Biochemist: The site is a mostly helical surface where charged side chains lie among nonpolar ones. How does a binder cover the greasy parts without stranding charges away from water?

Structural biologist: That is the problem facing a nanobody against this HTH tetR-type domain-containing protein from Croceicoccus. The structures and binding effects are all computed, not measured, and may be mistaken.

Biochemist: The target sequence is MLGSEPMNAITSEETGTSPRTRYDSPRMAERRVRILKFAHQILAEGGVEAMTINRLSELAEVAPSTIYRGFESKEGVIYQSIVEHMDGIADHLDGVGRPATFDAVEAEYDWIVTELHRDPEYARAIMQLYFSPTIDARARLSMRSVAIGRVEHFLGAMQDAGQLDPRIDPAIACERQVDLEYSVFLNWMQRSLKDESVADALKSAFFLAVAPILAEPARTEALERADAAAKRVAATEAD

The starting nanobody is DVQLQASGGGSVQAGGSLRLSCVASQNIFSRSLSGWYRQVPGSQRERVALIYGGYAIYAGSVEGRFTISRDNAKNSIYLQMNNLKPEDSAVYYCRASYLRDYWGQGTQVTVSS

Numbering runs sequentially along each chain, with no antibody scheme. Each mutant is made from the best design so far, the template, and compared with it. Which is predicted to bind more tightly, Tyr52Trp or the template?

Structural biologist: The template. Tyr52, in the binder's CDR2, lies against target Leu141 and Ile148 and hydrogen-bonds to Glu175. Tryptophan is bulkier and lacks the hydroxyl, either of which might matter, but the mutant cannot be placed reliably.

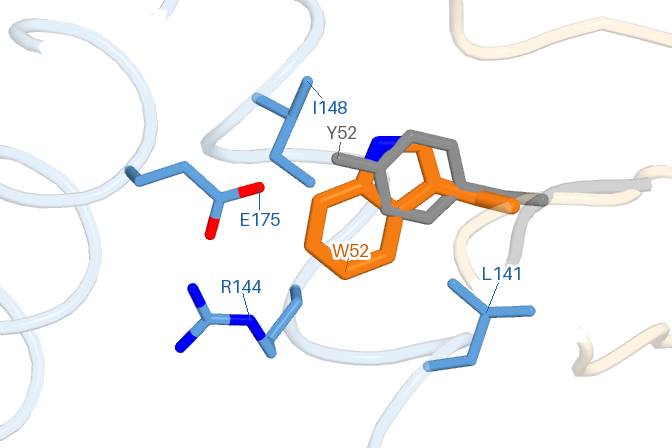
Tyr52Trp near target Leu141, Arg144, Ile148 and Glu175, with the old side chain gray, the new one orange and target residues blue. Only one of the repeated predictions is pictured each time, with dashes for its possible hydrogen bonds; the description keeps to bonds found in a majority of the models.

Biochemist: With Tyr52Pro + Ser97Leu, would the binder hold on more firmly?

Structural biologist: No, less firmly, the predictions say. Proline gives up the aromatic ring and hydroxyl, while leucine cannot make the hydrogen bond from CDR3's Ser97 to target Glu152. The pose is uncertain, and neither change can be blamed individually.

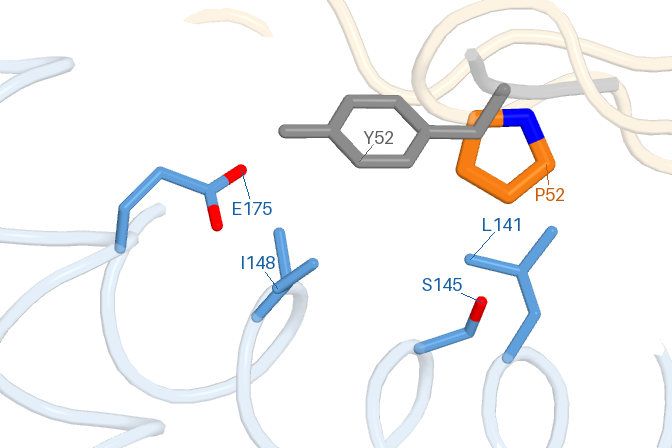
Tyr52Pro with target Leu141, Ser145, Ile148 and Glu175.

Biochemist: Should Arg100Asn be considered a downgrade?

Structural biologist: Yes, a large predicted downgrade. Arg100, in CDR3, forms a salt bridge with target Asp160. Asparagine is neutral and much shorter, so it may not reach that partner, though there is no dependable pose to check.

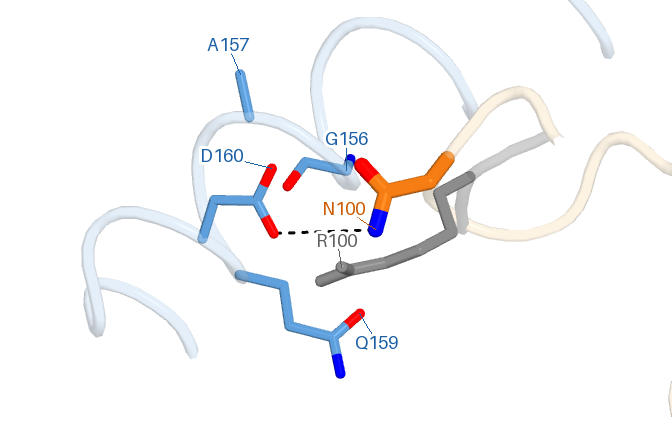
Arg100Asn beside target Gly156, Ala157, Gln159 and Asp160.

Biochemist: Rank Arg100Trp against the template.

Structural biologist: The template is computed to bind more strongly. Tryptophan also forfeits the salt bridge to target Asp160, and its broad ring may suit this polar spot poorly. Where the mutant would sit is unclear.

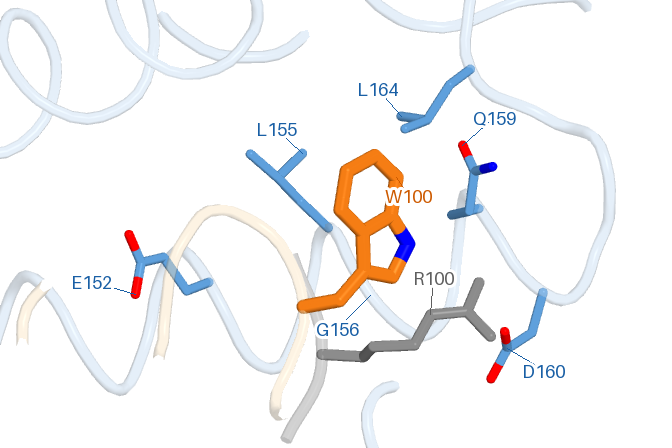
Arg100Trp among target Glu152, Leu155, Gly156, Gln159, Asp160 and Leu164.

Biochemist: Would Leu33Thr + Ser34Ala bind less well?

Structural biologist: Yes, less well in the model. Both positions are in CDR1: Leu33 rests on target Ser145, while Ser34 has no consistent partner. Threonine offers less nonpolar surface, a plausible cost, but the changes come together and yield no trustworthy pose.

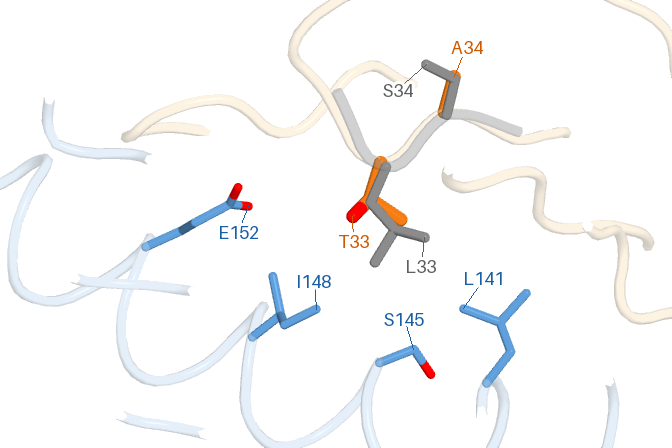
Leu33Thr + Ser34Ala with target Leu141, Ser145, Ile148 and Glu152.

Biochemist: What is the expected effect of Leu33Ile?

Structural biologist: It is expected to enhance binding, and this mutant becomes the template. Isoleucine keeps the contact with target Ser145 and adds Ile148. As the binder shifts, its Tyr52 trades target Ile148 for Arg144 and Ser145, and its Tyr55 meets target Arg138. Leucine and isoleucine are isomers, so I infer that shape matters: branching nearer the backbone seems to fit this helix better.

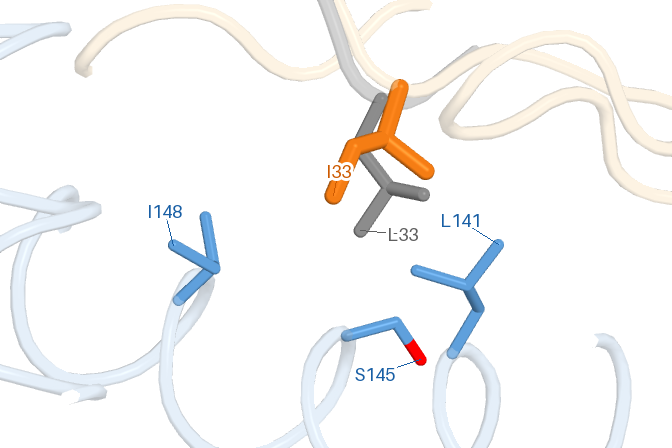
Leu33Ile against target Leu141, Ser145 and Ile148.

Biochemist: Compare Tyr52Phe with the new template: which binds more tightly?

Structural biologist: The template, by a wide predicted margin. Tyr52 now touches target Leu141, Arg144 and Ser145 and still hydrogen-bonds to Glu175. Phenylalanine removes only the hydroxyl, and the pose becomes unreliable. That suggests this template depends on a polar link to target Glu175.

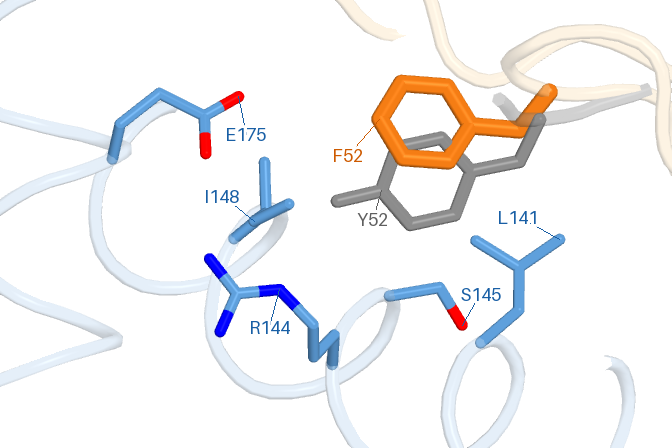
Tyr52Phe with target Leu141, Arg144, Ser145, Ile148 and Glu175.

Biochemist: Would Ile33Ser + Leu99Val give a firmer hold?

Structural biologist: No, a much weaker one is predicted. The binder's Ile33 covers target Ser145 and Ile148, and Leu99, in CDR3, leans on target Pro170. Both replacements are smaller and probably leave gaps, but no clear pose emerges and their effects cannot be separated.

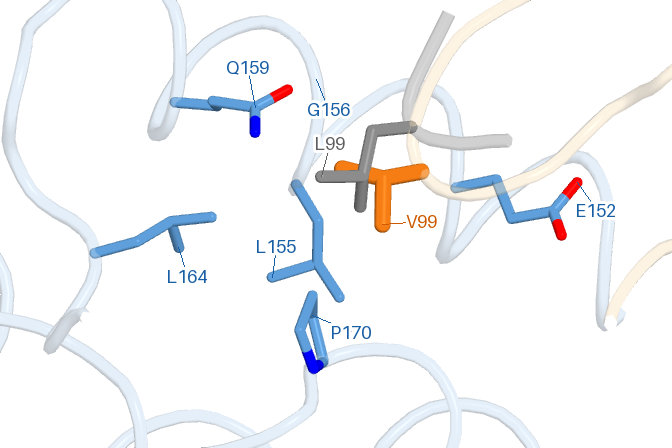
Leu99Val near target Glu152, Leu155, Gly156, Gln159, Leu164 and Pro170.

Biochemist: Is Arg100His a downgrade?

Structural biologist: No, a predicted upgrade, and it is carried forward. In the template, arginine hydrogen-bonds to target Gln159 and pairs with Asp160. Histidine instead settles against target Gly156 and Asp160, hydrogen-bonding to the latter, and the shifted binder brings its Tyr98 onto target Ala171. So the salt bridge is apparently replaceable. A compact polar ring may combine close fit and hydrogen bonding in a way asparagine and tryptophan do not, although those are compared on an earlier template.

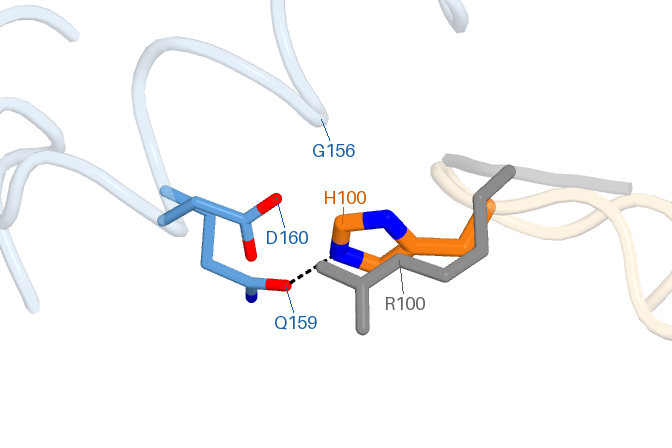
Arg100His beside target Gly156, Gln159 and Asp160.

Biochemist: How does Tyr52Phe + Ala56Tyr rank?

Structural biologist: The template comes out far stronger in the predictions. The hydroxyl that binds target Glu175 is gone again, and a large ring replaces CDR2's Ala56, which only grazes target Tyr79 and Arg138. No convincing pose results. Tyr52Phe alone already fares badly, so I can say only that Tyr56 does not rescue it.

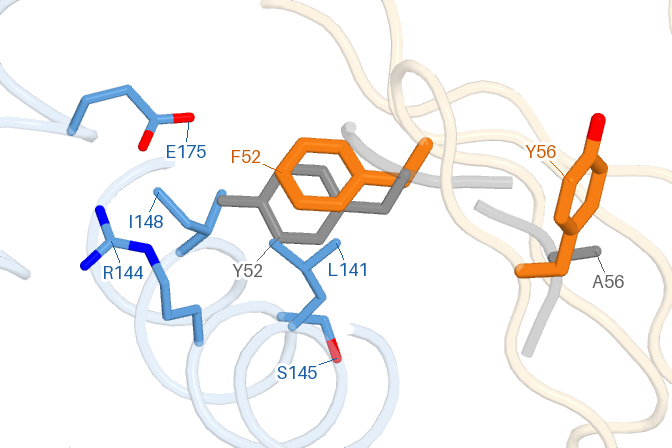
Tyr52Phe + Ala56Tyr laid onto the earlier design's pose, with target Leu141, Arg144, Ser145, Ile148 and Glu175.

Biochemist: On this template, would Tyr52Trp bind less well?

Structural biologist: Yes, far less well by the computation, and its placement is uncertain. Tyrosine touches target Leu141, Arg144 and Ser145 while bonding to Glu175. As with phenylalanine, losing the hydroxyl may leave that carboxylate without a binder partner.

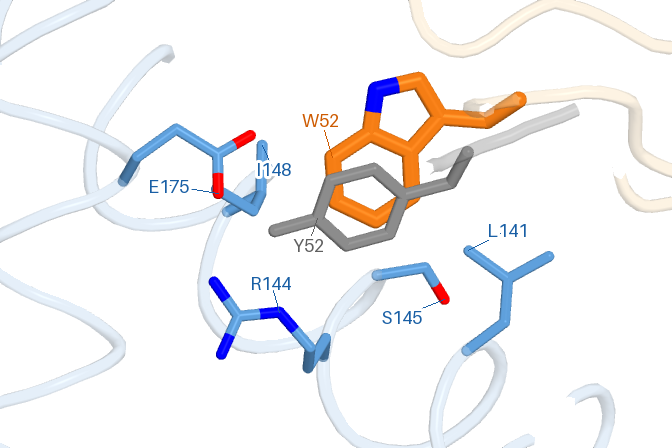
Tyr52Trp among target Leu141, Arg144, Ser145, Ile148 and Glu175.

Biochemist: What should we expect from Gly53Lys + Tyr55Met?

Structural biologist: Enhanced binding is expected, making this the template. In CDR2, Gly53 only brushes target Leu141, whereas lysine reaches Glu175 and forms a salt bridge. Methionine preserves tyrosine's contacts with target Ala137, Arg138 and Leu141. The binder also moves: its Tyr52 leaves target Arg144 and Ser145 for Ile148, and its Ile57 gains target Tyr79. The salt bridge is an attractive explanation, but neither change is tested alone.

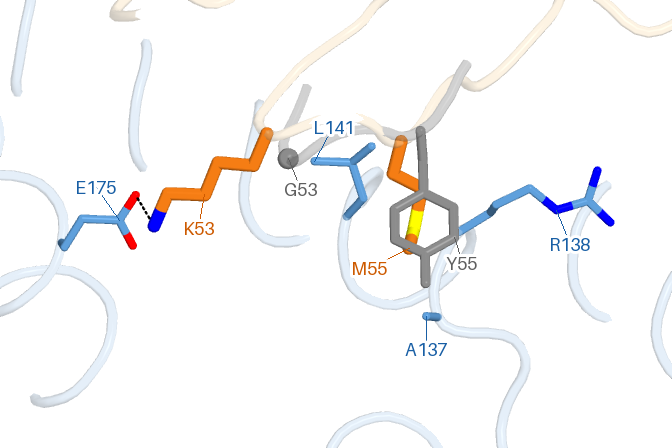
Gly53Lys + Tyr55Met with target Ala137, Arg138, Leu141 and Glu175.

Biochemist: Which binds more tightly, Arg31Gln or the template?

Structural biologist: Neither; the predictions look equivalent, so the template stays. Arg31, in CDR1, forms a salt bridge with target Asp169, while glutamine finds no lasting contact in a shifted pose. Perhaps the ion pair barely repays the cost of taking its charges out of water.

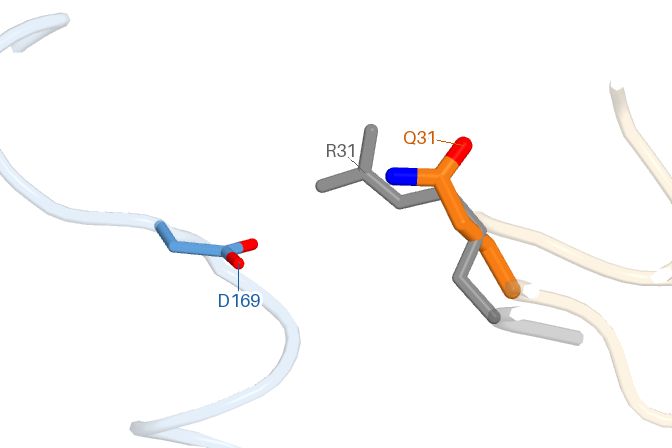
Arg31Gln near target Asp169.

Biochemist: With Ser32Ala + Tyr52Trp, would the binder hold on more firmly?

Structural biologist: Yes, more firmly in the model, and both changes are kept. Position 32, in CDR1, has no stable target contact either way. Tryptophan loses the hydrogen bond to target Glu175 but spans Leu141, Arg144, Ser145 and Ile148, where tyrosine covers just Leu141 and Ile148. With the shift, the binder's Ile57 meets target Val83, and its Lys53 comes near target Arg144, a like charge.

Biochemist: Why would tryptophan fare differently this time?

Structural biologist: My inference is that the binder's Lys53 now satisfies target Glu175, freeing position 52 to give up its hydroxyl for a larger surface. Every earlier replacement of Tyr52 lacks that lysine. Still, Ala32 or Met55 could also contribute.

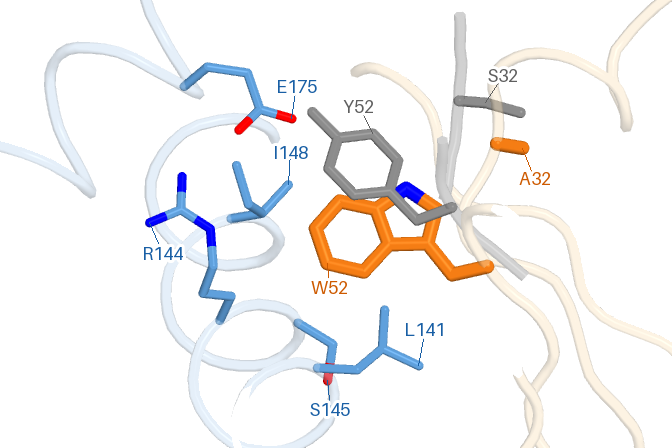
Ser32Ala + Tyr52Trp with target Leu141, Arg144, Ser145, Ile148 and Glu175.

Biochemist: Does the reversion Ile33Leu count as a downgrade?

Structural biologist: Yes, a large one in the predictions. Leucine retains target Ser145 but loses Ile148. The binder shifts, and its Trp52 comes away from target Arg144 and Ser145. Its Lys53 also moves clear of target Arg144, evidently without making up the loss. Ile33 seems to help seat the neighboring CDR2 as well as making its own contacts.

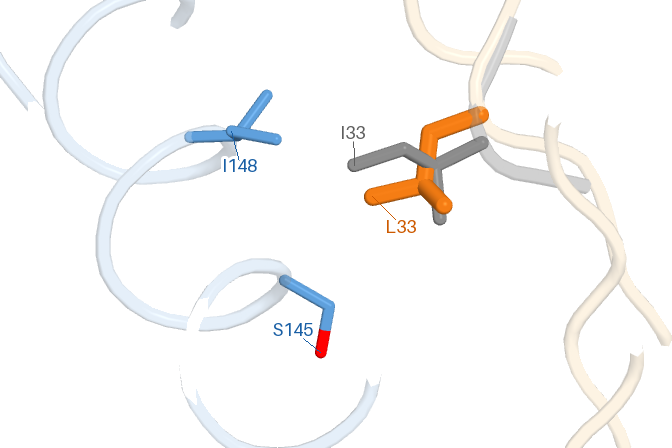
Ile33Leu against target Ser145 and Ile148.

Biochemist: Rank Ala59Lys against the template.

Structural biologist: The mutant appears stronger in the model and becomes the template. The pose shifts, but neither alanine nor lysine at this CDR2 position touches the target consistently, so the contacts do not explain the gain.

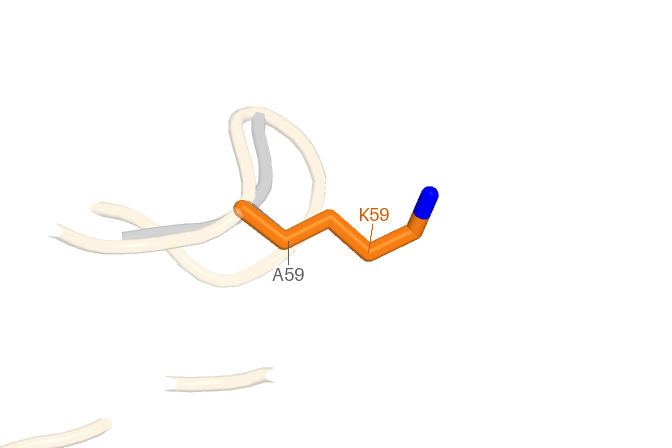
Ala59Lys, with no target residue close enough to be drawn.

Biochemist: Would Ile51Leu bind less well?

Structural biologist: No, about as well by prediction, so isoleucine stays. Ile51, in CDR2, touches Ile10 in a target loop. Leucine lets that contact go as the binder shifts, which suggests it contributes little.

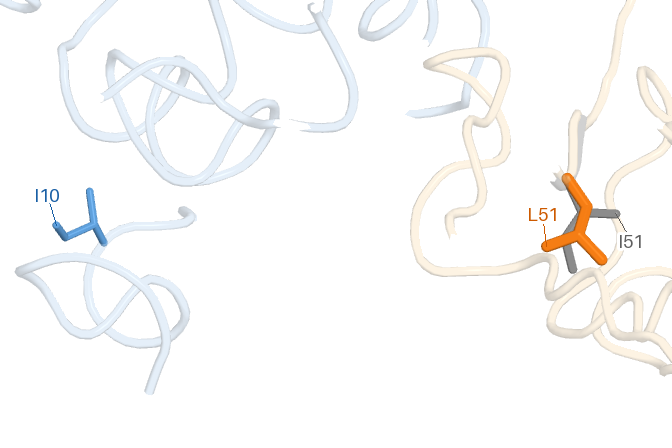
Ile51Leu near target Ile10.

Biochemist: Which design is best overall?

Structural biologist: The one carrying Ser32Ala + Leu33Ile + Tyr52Trp + Gly53Lys + Tyr55Met + Ala59Lys + Arg100His. It is predicted to bind far better than the start, with a confidently modelled interface.

Its sequence is DVQLQASGGGSVQAGGSLRLSCVASQNIFSRAISGWYRQVPGSQRERVALIWKGMAIYKGSVEGRFTISRDNAKNSIYLQMNNLKPEDSAVYYCRASYLHDYWGQGTQVTVSS

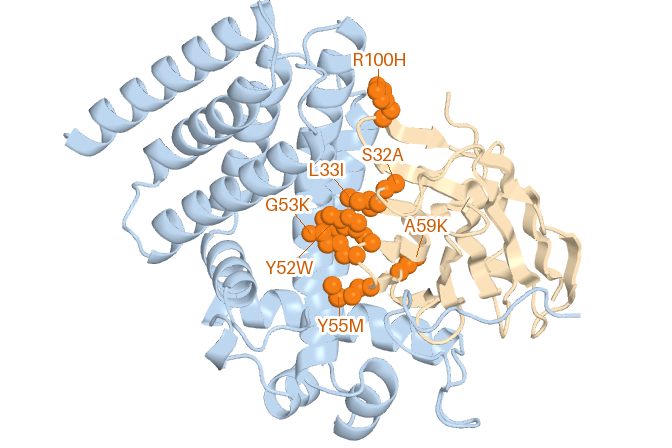
The whole final complex, with the target pale blue, the binder pale orange and side chains that differ from the start as orange spheres.

Biochemist: So what does this target want from a binder?

Structural biologist: The predictions favor close nonpolar coverage of the target helix bearing Leu141, Ser145 and Ile148. That means isoleucine at binder position 33 and an aromatic ring at 52, flanked by Met55 and Ile57. They also favor a partner for target Glu175: either the hydroxyl of Tyr52, or Lys53, in whose company Trp52 does well. In CDR3, they favor a compact, hydrogen-bonding histidine at 100 against target Gly156 and Asp160, with the binder's Tyr98 bonding to target Asp169 and its Leu99 resting on target Pro170.

Salt bridges from binder Arg47 to target Asp87 and from binder Glu63 to target Arg138 appear in both the starting and final models, but their worth is untested. Lysine is favored at binder position 59 for no evident reason, while the contacts of Arg31 and Ile51 look dispensable.

On the binder, the predictions argue against leucine at 33, asparagine or tryptophan at 100, shrinking 33 and 99 together, and removing the hydroxyl at 52 when nothing else engages target Glu175.